User: The target is an ATP-binding protein from Actinomycetota.

Target sequence: MSTEPESVRIEVAFAGGPIIAANVAPAGADALEHALASAAQGTHQLDTDDGRVTLVLGRVAYMKRFARDSKVGFGL

Starting nanobody, numbered sequentially: QVQLQESGGGLVQAGGSLRLSCAASGSDSSINLGGWYRQAPGKEREFVAAIQEGSPPTYADSVKGRFTISRDNAKNTVYLQMNSLKPEDTAVYYCAVNFRKNPARDYWGQGTQVTVSS

The predicted pose of the binder on its target:
């Protein structure tokens, strides 16, 4: 049996700007994390449970990824 | 309903190449993001590569320049071309996808073994 699909909570902060929070697929969070690590320029599409966010990568200050709650989790 | 089938794994000598495929079925939506992960014995699963519309592909540093991720939207399939394989690439490779209709959730394949002999 395949595992039930999961999402993960992240925050994306913009230099001198807001912090947005979203629930995304783990692979989406990983893709954004690695795009930031490679100093990618331009835009990056982030799909969330609330819709699509187009990020300007050069404006991102940091990304925070919260631990996945795959069962019952505390300490988030 | 959604099923992912990885294929293309096997045994290969160092320096060789393999092409992994991950075909998605049972979804009424196209793939939004496709990714590959791997897990070697005794190690944690690690990110390998991801591809999605509107963004360049991303790769782990350990595979940059050797691996290429691609997709065929008509076949709802994601590929990983692995060149210049090394013994440290030995692992079970898993695909993960999410779909446009519900892109906040990943679906995972069962994995395909890649073994690189020295």

Expert: All structures and binding effects discussed here are computed, not measured.

User: What does p.Gln52Asn do in the binder's CDR2?

Expert: Predicted affinity increases, making this the incumbent. Asn keeps the hydrogen bond to the target's Gln45 backbone, while binder Asn32 gains packing on target Asp47 and binder Tyr94 on target Met1. The shorter amide may let the binder settle closer.

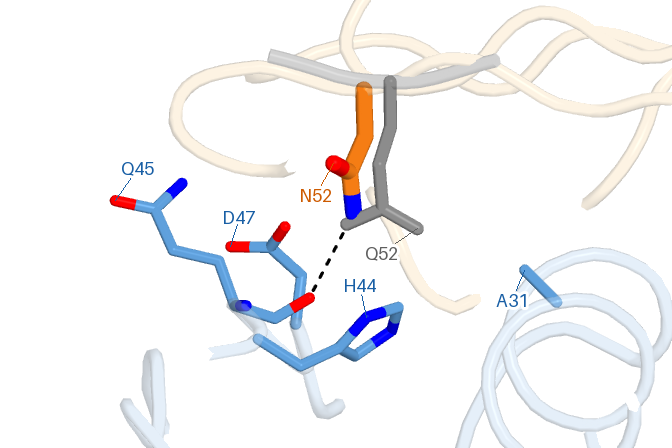
The p.Gln52Asn site near target His44, Gln45 and Asp47, with the old side chain gray, the new orange and target residues blue. Throughout, dashed lines are the polar contacts of just the one model drawn; the text follows the consensus of the predictions, so the two can differ.

User: Next, p.Thr58Val + p.Ala104Gly?

Expert: The calculation disfavors it. In CDR2, Val58 keeps Thr's contacts with target His34 and Ala35 but loses Ala31. In CDR3, Ala104 rests against target Val24 and Asp49, whereas Gly only grazes the target. Either loss could matter.

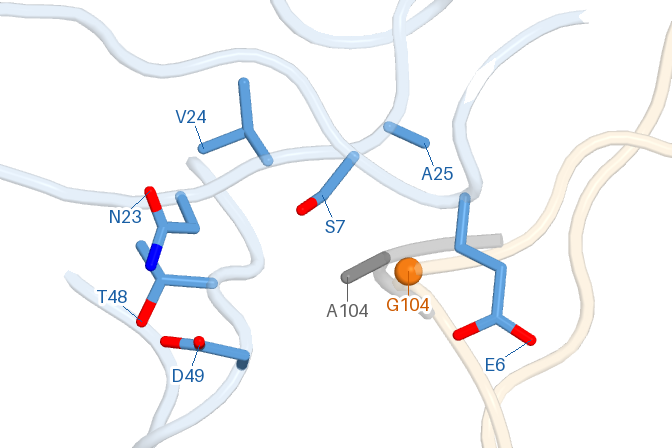
The p.Ala104Gly site beside target Val24, Ala25 and Asp49.

User: And p.Leu33Asn + p.Ser55Arg?

Expert: Predicted binding is greatly reduced, with no reliable placement of the binder. In the incumbent, CDR1's Leu33 touches target Ala27, and CDR2's Ser55 meets target His44 and bonds to the Gln45 backbone. Blame cannot be divided.

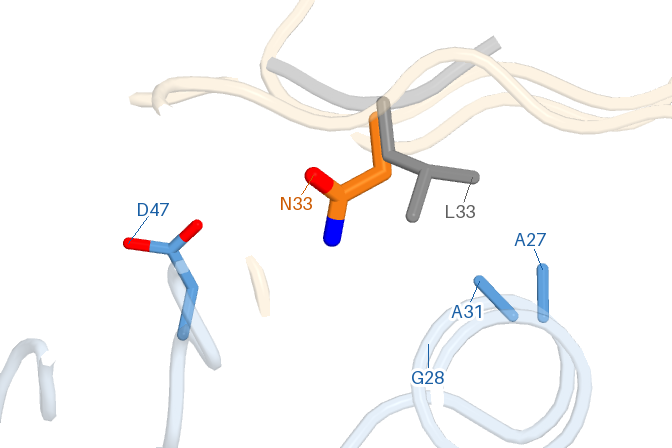
The p.Leu33Asn mutation overlaid on the incumbent's pose, near target Ala27 and Gly28.

User: How about p.Ser55Ala + p.Arg105Trp?

Expert: The modelled interface deteriorates. In CDR3, Trp105 extends Arg's contact with target Pro5 to Glu6 and Ser7. However, Ala55 hardly reaches target His44, and binder positions 52 and 55 both lose their hydrogen bonds to the target's Gln45 backbone, perhaps outweighing that gain.

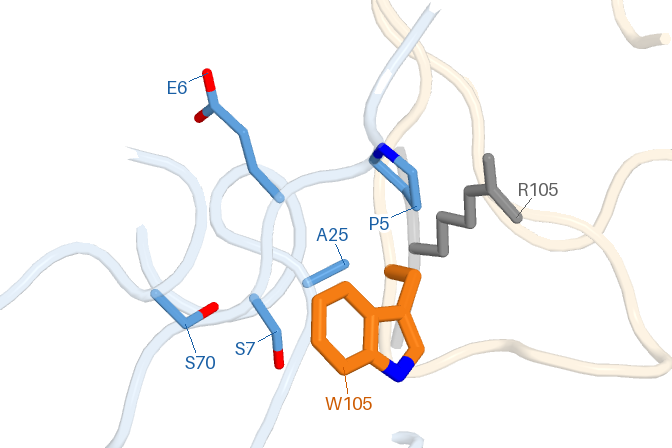
The p.Arg105Trp site with target Pro5, Glu6 and Ser7.

User: What follows from p.Gly54Asn + p.Pro103Ile?

Expert: Predicted affinity decreases sharply, and the binding mode becomes uncertain. Binder Gly54 originally skims target Gln45, and binder Pro103 lies against target Asp47. Glycine and proline both influence loop shape, so either replacement might distort its loop.

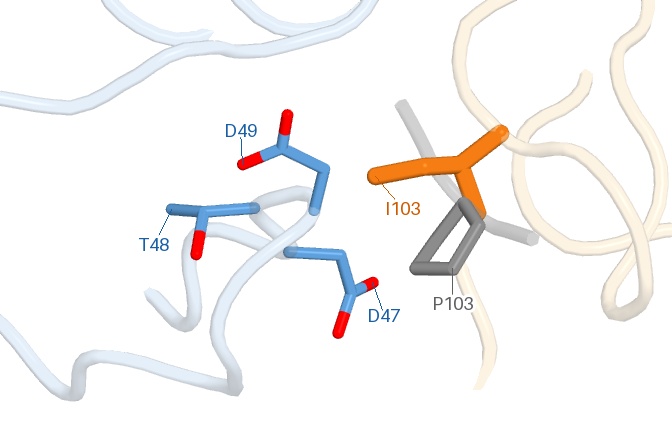
The p.Pro103Ile site near target Asp47, Thr48 and Asp49.

User: What about p.Tyr59Leu?

Expert: Predicted binding is essentially unchanged, so the incumbent stays. This CDR2 Tyr only brushes target His34 and Leu makes no lasting contact, suggesting a peripheral position.

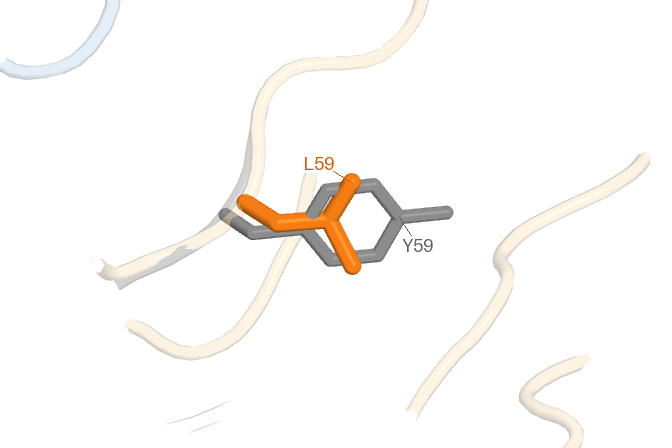
The p.Tyr59Leu site, with no target residue close enough to draw.

User: And p.Leu33Phe + p.Arg100Ser?

Expert: This step is strongly disfavored by the calculation and yields no dependable pose. Removing CDR3's Arg100 should ease repulsion from target Arg52, but any benefit is hidden. Phe may fit poorly where Leu meets target Ala27, or Arg100 may support its own loop.

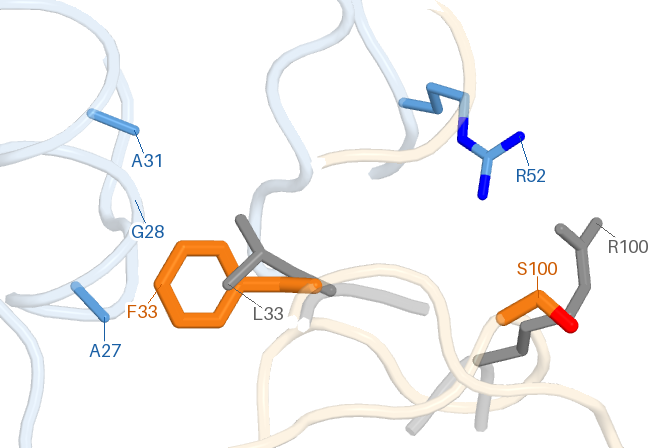
The p.Leu33Phe + p.Arg100Ser sites with target Ala27, Gly28 and Arg52.

User: What happens with p.Ser55Asn + p.Arg105Tyr?

Expert: The modelled interface improves, and both mutations join the incumbent. Asn55 keeps Ser's His44 contact and Gln45 backbone bond on the target, adding packing on Gln45. Tyr105 covers target Ser7 as well as Pro5. Binder Ala104 gains a backbone hydrogen bond to target Ser7 and binder Trp108 meets target Glu6, while binder Asn52 loses its bond. Those neighboring changes also accompany p.Ser55Ala + p.Arg105Trp, so retaining a hydrogen bond at 55 may be the difference.

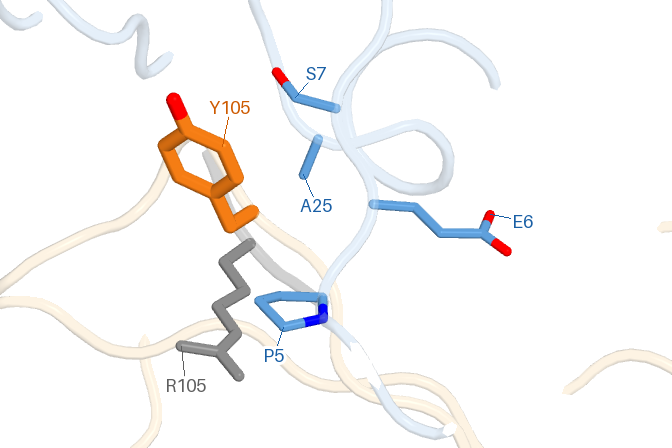
The p.Arg105Tyr site with target Pro5, Glu6 and Ser7.

User: Then p.Leu33Phe + p.Tyr105Phe?

Expert: Predicted binding is much reduced, with no trustworthy pose. Position 105 loses only a hydroxyl from the ring lying on target Pro5 and Ser7. Suspicion falls more on the recurring Phe33, near target Ala27, though it is not isolated.

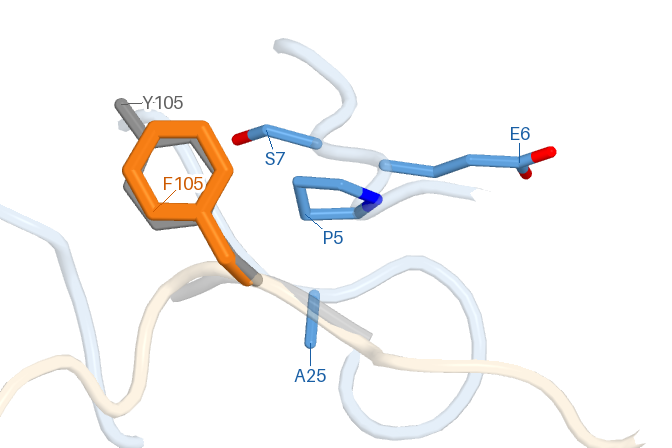
The p.Tyr105Phe site beside target Pro5 and Ser7.

User: How does p.Glu53Asp + p.Asp106Trp fare?

Expert: The calculation heavily disfavors it and cannot place the binder convincingly. CDR2's Glu53 originally bonds through its backbone to target Arg52. CDR3's Asp106 pairs backbones with target Glu6, lies along Ala25, Pro26 and Ala27, and bonds to the Ala27 backbone. Trp may overcrowd that space.

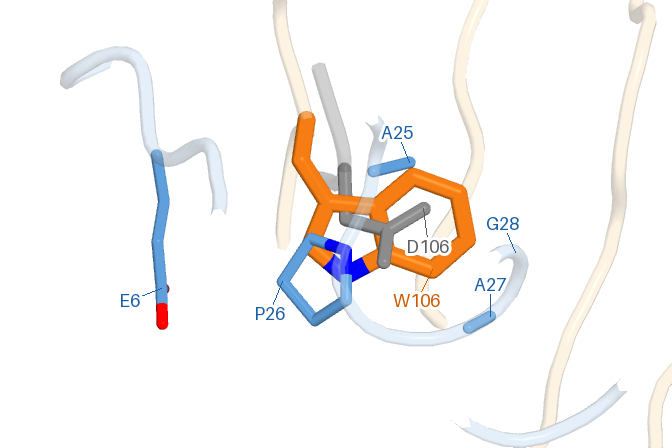
The p.Asp106Trp site with target Glu6, Ala25, Pro26 and Ala27.

User: And p.Leu33Tyr + p.Asp106Arg?

Expert: Predicted affinity decreases steeply, again without a credible pose. Both original residues touch target Ala27, and both replacements are larger, so crowding at the start of that helix is plausible.

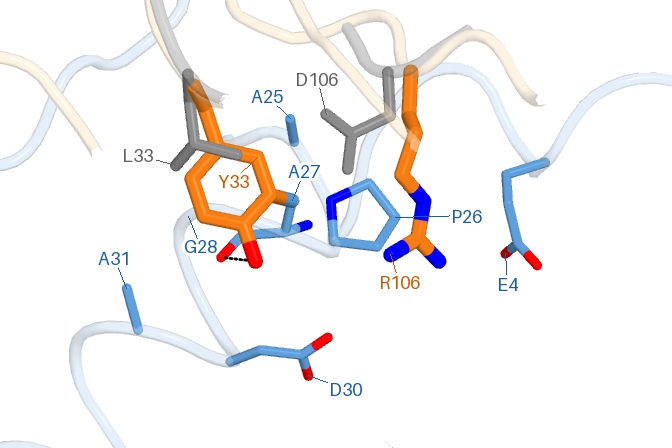
The p.Leu33Tyr + p.Asp106Arg sites around target Pro26, Ala27 and Gly28.

User: What about p.Leu33Glu + p.Asp106Ser?

Expert: Predicted binding is improved, and this becomes the incumbent. Glu33 still touches target Ala27 and adds a hydrogen bond to the Gly28 backbone. Ser106 keeps the target's Glu6 and Pro26 but releases Ala25 and Ala27. Binder framework Tyr37 now packs on target Pro26 instead of Ala27 and bonds to both backbones. Helix starts expose backbone NH groups, which may suit Glu's carboxylate, though the credit cannot be split.

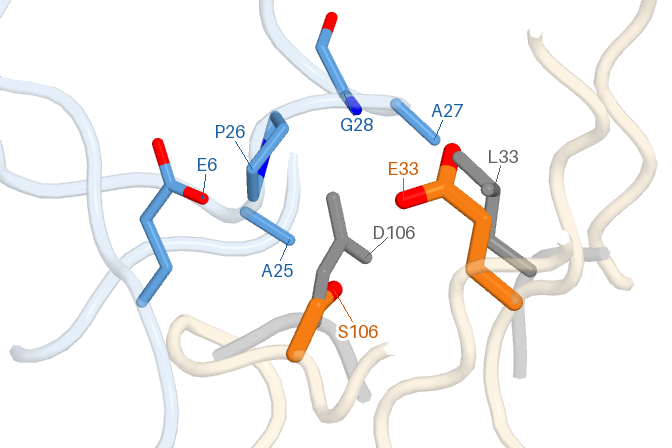
The p.Leu33Glu + p.Asp106Ser sites with target Glu6, Pro26, Ala27 and Gly28.

User: Next, p.Thr58Val + p.Ser106Asp?

Expert: The modelled interface deteriorates. Val58 keeps Thr's contacts with target Ala31 and His34, and Asp106 regains target Ala25 and the Ala27 backbone bond. Yet binder Tyr37 loses packing on target Pro26, as does binder Trp108 on target Glu6. A residue's own gains may come at its neighbors' expense.

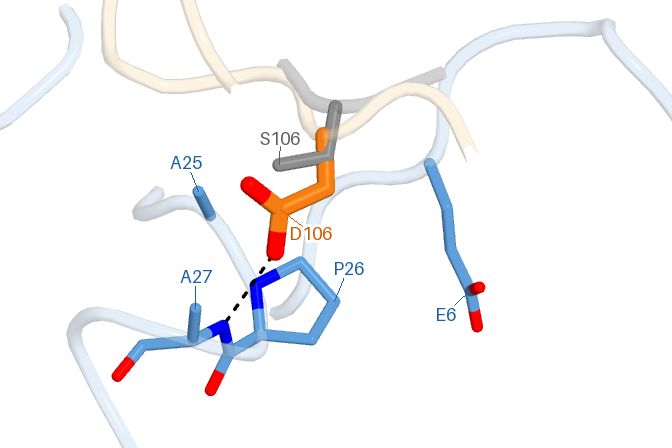
The p.Ser106Asp site with target Glu6, Ala25, Pro26 and Ala27.

User: And p.Glu33Met + p.Ser106Arg?

Expert: Predicted affinity decreases greatly, leaving the pose unresolved. Met cannot reproduce Glu's bond to the target's Gly28 backbone, and Arg puts bulk where Ser fits beside target Glu6 and Pro26. Either could be responsible.

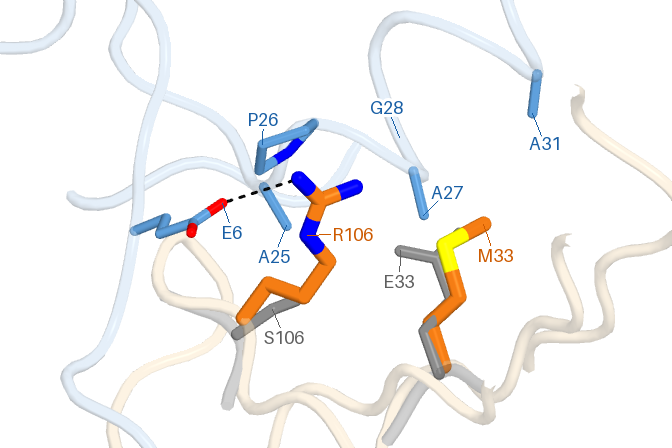
The p.Glu33Met + p.Ser106Arg sites near target Glu6, Pro26 and Gly28.

User: What does p.Ala104Leu + p.Tyr107Phe do?

Expert: It is strongly disfavored by the calculation. Leu104 keeps Ala's packing on target Val24, Thr48 and Asp49 and adds Asn23, but loses its backbone bonds to target Ser7 and Ala25. Phe107 gives up Tyr's contact with target Pro5. The larger Leu may push CDR3 out of position.

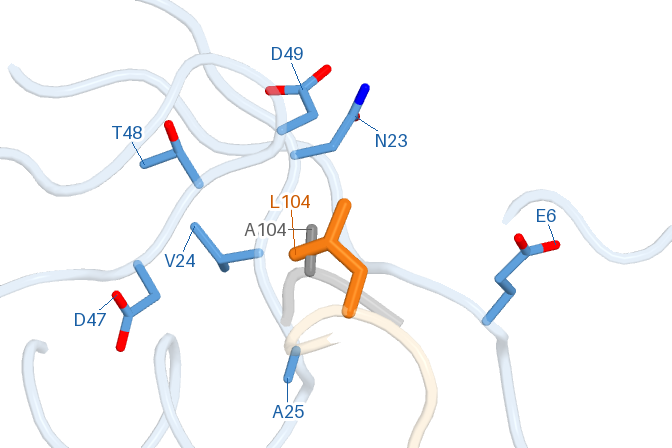
The p.Ala104Leu site among target Val24, Ala25, Thr48 and Asp49.

User: How about p.Ala104Val + p.Ser106Thr?

Expert: The modelled interface deteriorates severely. Val104 retains Ala's packing but, like Leu, forfeits both backbone bonds. Thr106 loses Ser's backbone pairing with target Glu6 and sits only loosely by Pro26. Branched side chains may keep this loop from approaching closely enough.

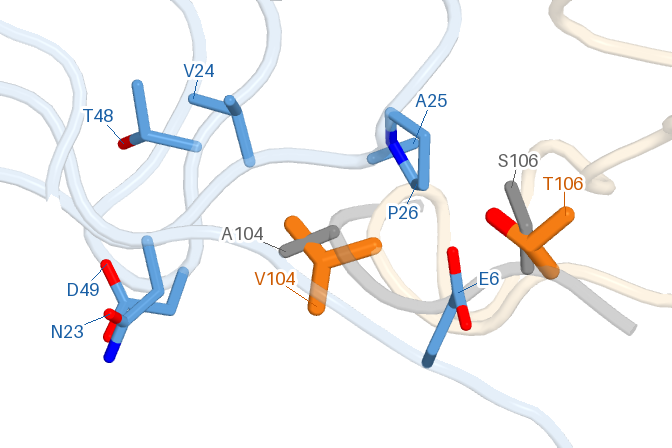
The p.Ala104Val + p.Ser106Thr sites with target Glu6, Val24, Ala25 and Pro26.

User: And p.Gly54Ala?

Expert: Predicted affinity stays about level, and Gly54 is retained. The methyl turns a glancing touch on target Gln45 into packing, apparently tolerated but without clear benefit.

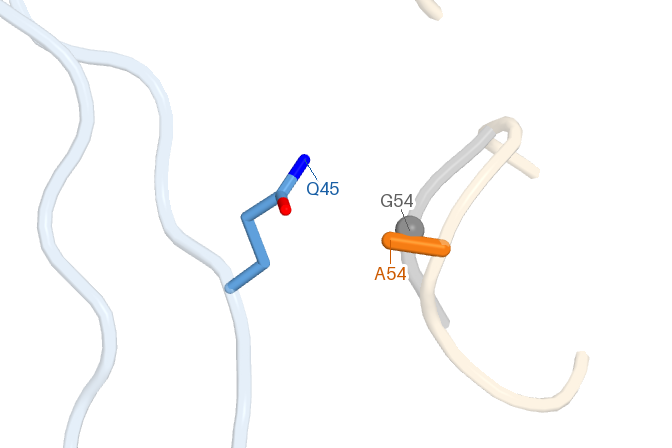
The p.Gly54Ala site beside target Gln45.

User: What about p.Pro103Gly + p.Tyr105Phe?

Expert: Predicted binding is reduced. Phe105 preserves Tyr's contacts with target Pro5 and Ser7, but Gly103 largely loses Pro's contact with target Asp47, and binder Tyr37 loses packing on target Pro26. A more flexible CDR3 is a possible cause.

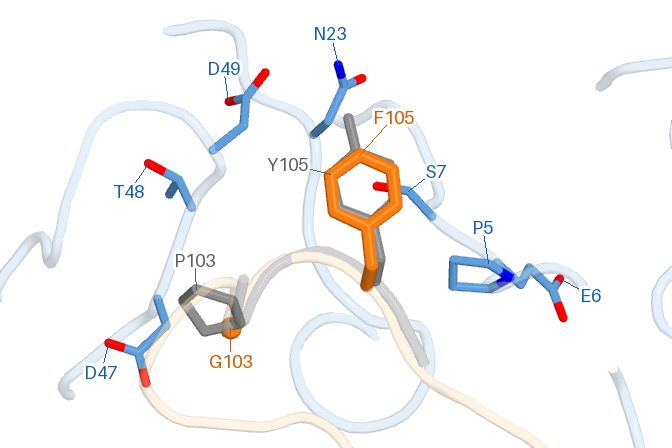
The p.Pro103Gly + p.Tyr105Phe sites near target Pro5, Ser7 and Asp47.

User: And p.Pro103Tyr?

Expert: The calculation disfavors it. Tyr keeps the target Asp47 contact and adds packing and a hydrogen bond with target Arg52, while binder Ala104 trades target Thr48 for Asn23. The added contacts do not explain the decline; proline's rigidity may matter more.

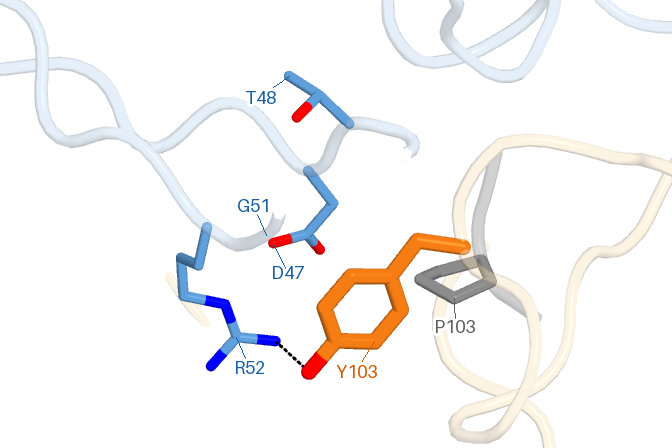
The p.Pro103Tyr site with target Asp47, Thr48 and Arg52.

User: Which design comes out best, and what does this target want?

Expert: The incumbent, carrying p.Leu33Glu + p.Gln52Asn + p.Ser55Asn + p.Arg105Tyr + p.Asp106Ser, has far better predicted binding than the start and a confidently modelled interface.

Final sequence: QVQLQESGGGLVQAGGSLRLSCAASGSDSSINEGGWYRQAPGKEREFVAAINEGNPPTYADSVKGRFTISRDNAKNTVYLQMNSLKPEDTAVYYCAVNFRKNPAYSYWGQGTQVTVSS

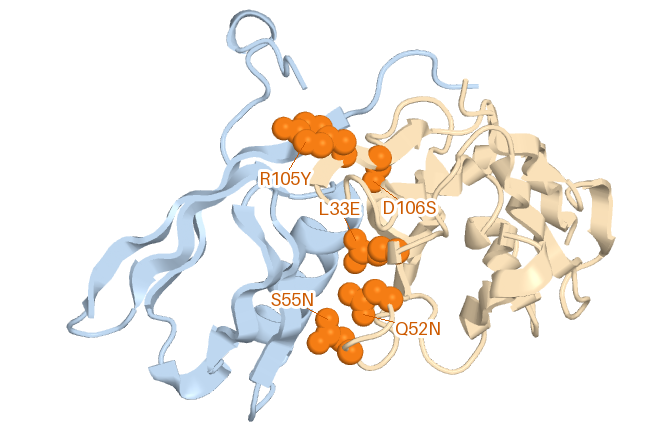
The final complex, with the target pale blue, the binder pale orange and side chains differing from the start as orange spheres.

The predictions favor a CDR3 lying close enough for backbone hydrogen bonds to the target's Glu6, Ser7 and Ala25. That means Pro at binder position 103, small Ala at 104, Tyr at 105 over target Pro5 and Ser7, and small Ser at 106.

Along the target's helix, they favor binder Glu33 bonding to the Gly28 backbone, with framework Tyr37 against Pro26 and Asp30, and binder Phe47 and Thr58 against His34. In CDR2, they favor Asn at 52, and Asn at 55 bonding to the target's Gln45 backbone. Binder positions 54 and 59 tolerate Ala and Leu, respectively.

They argue against replacing binder Pro103, Gly or branched residues at 104, bulk at 106, aromatics at 33, and losing the hydrogen bond at 55, although most of these warnings rest on paired mutations.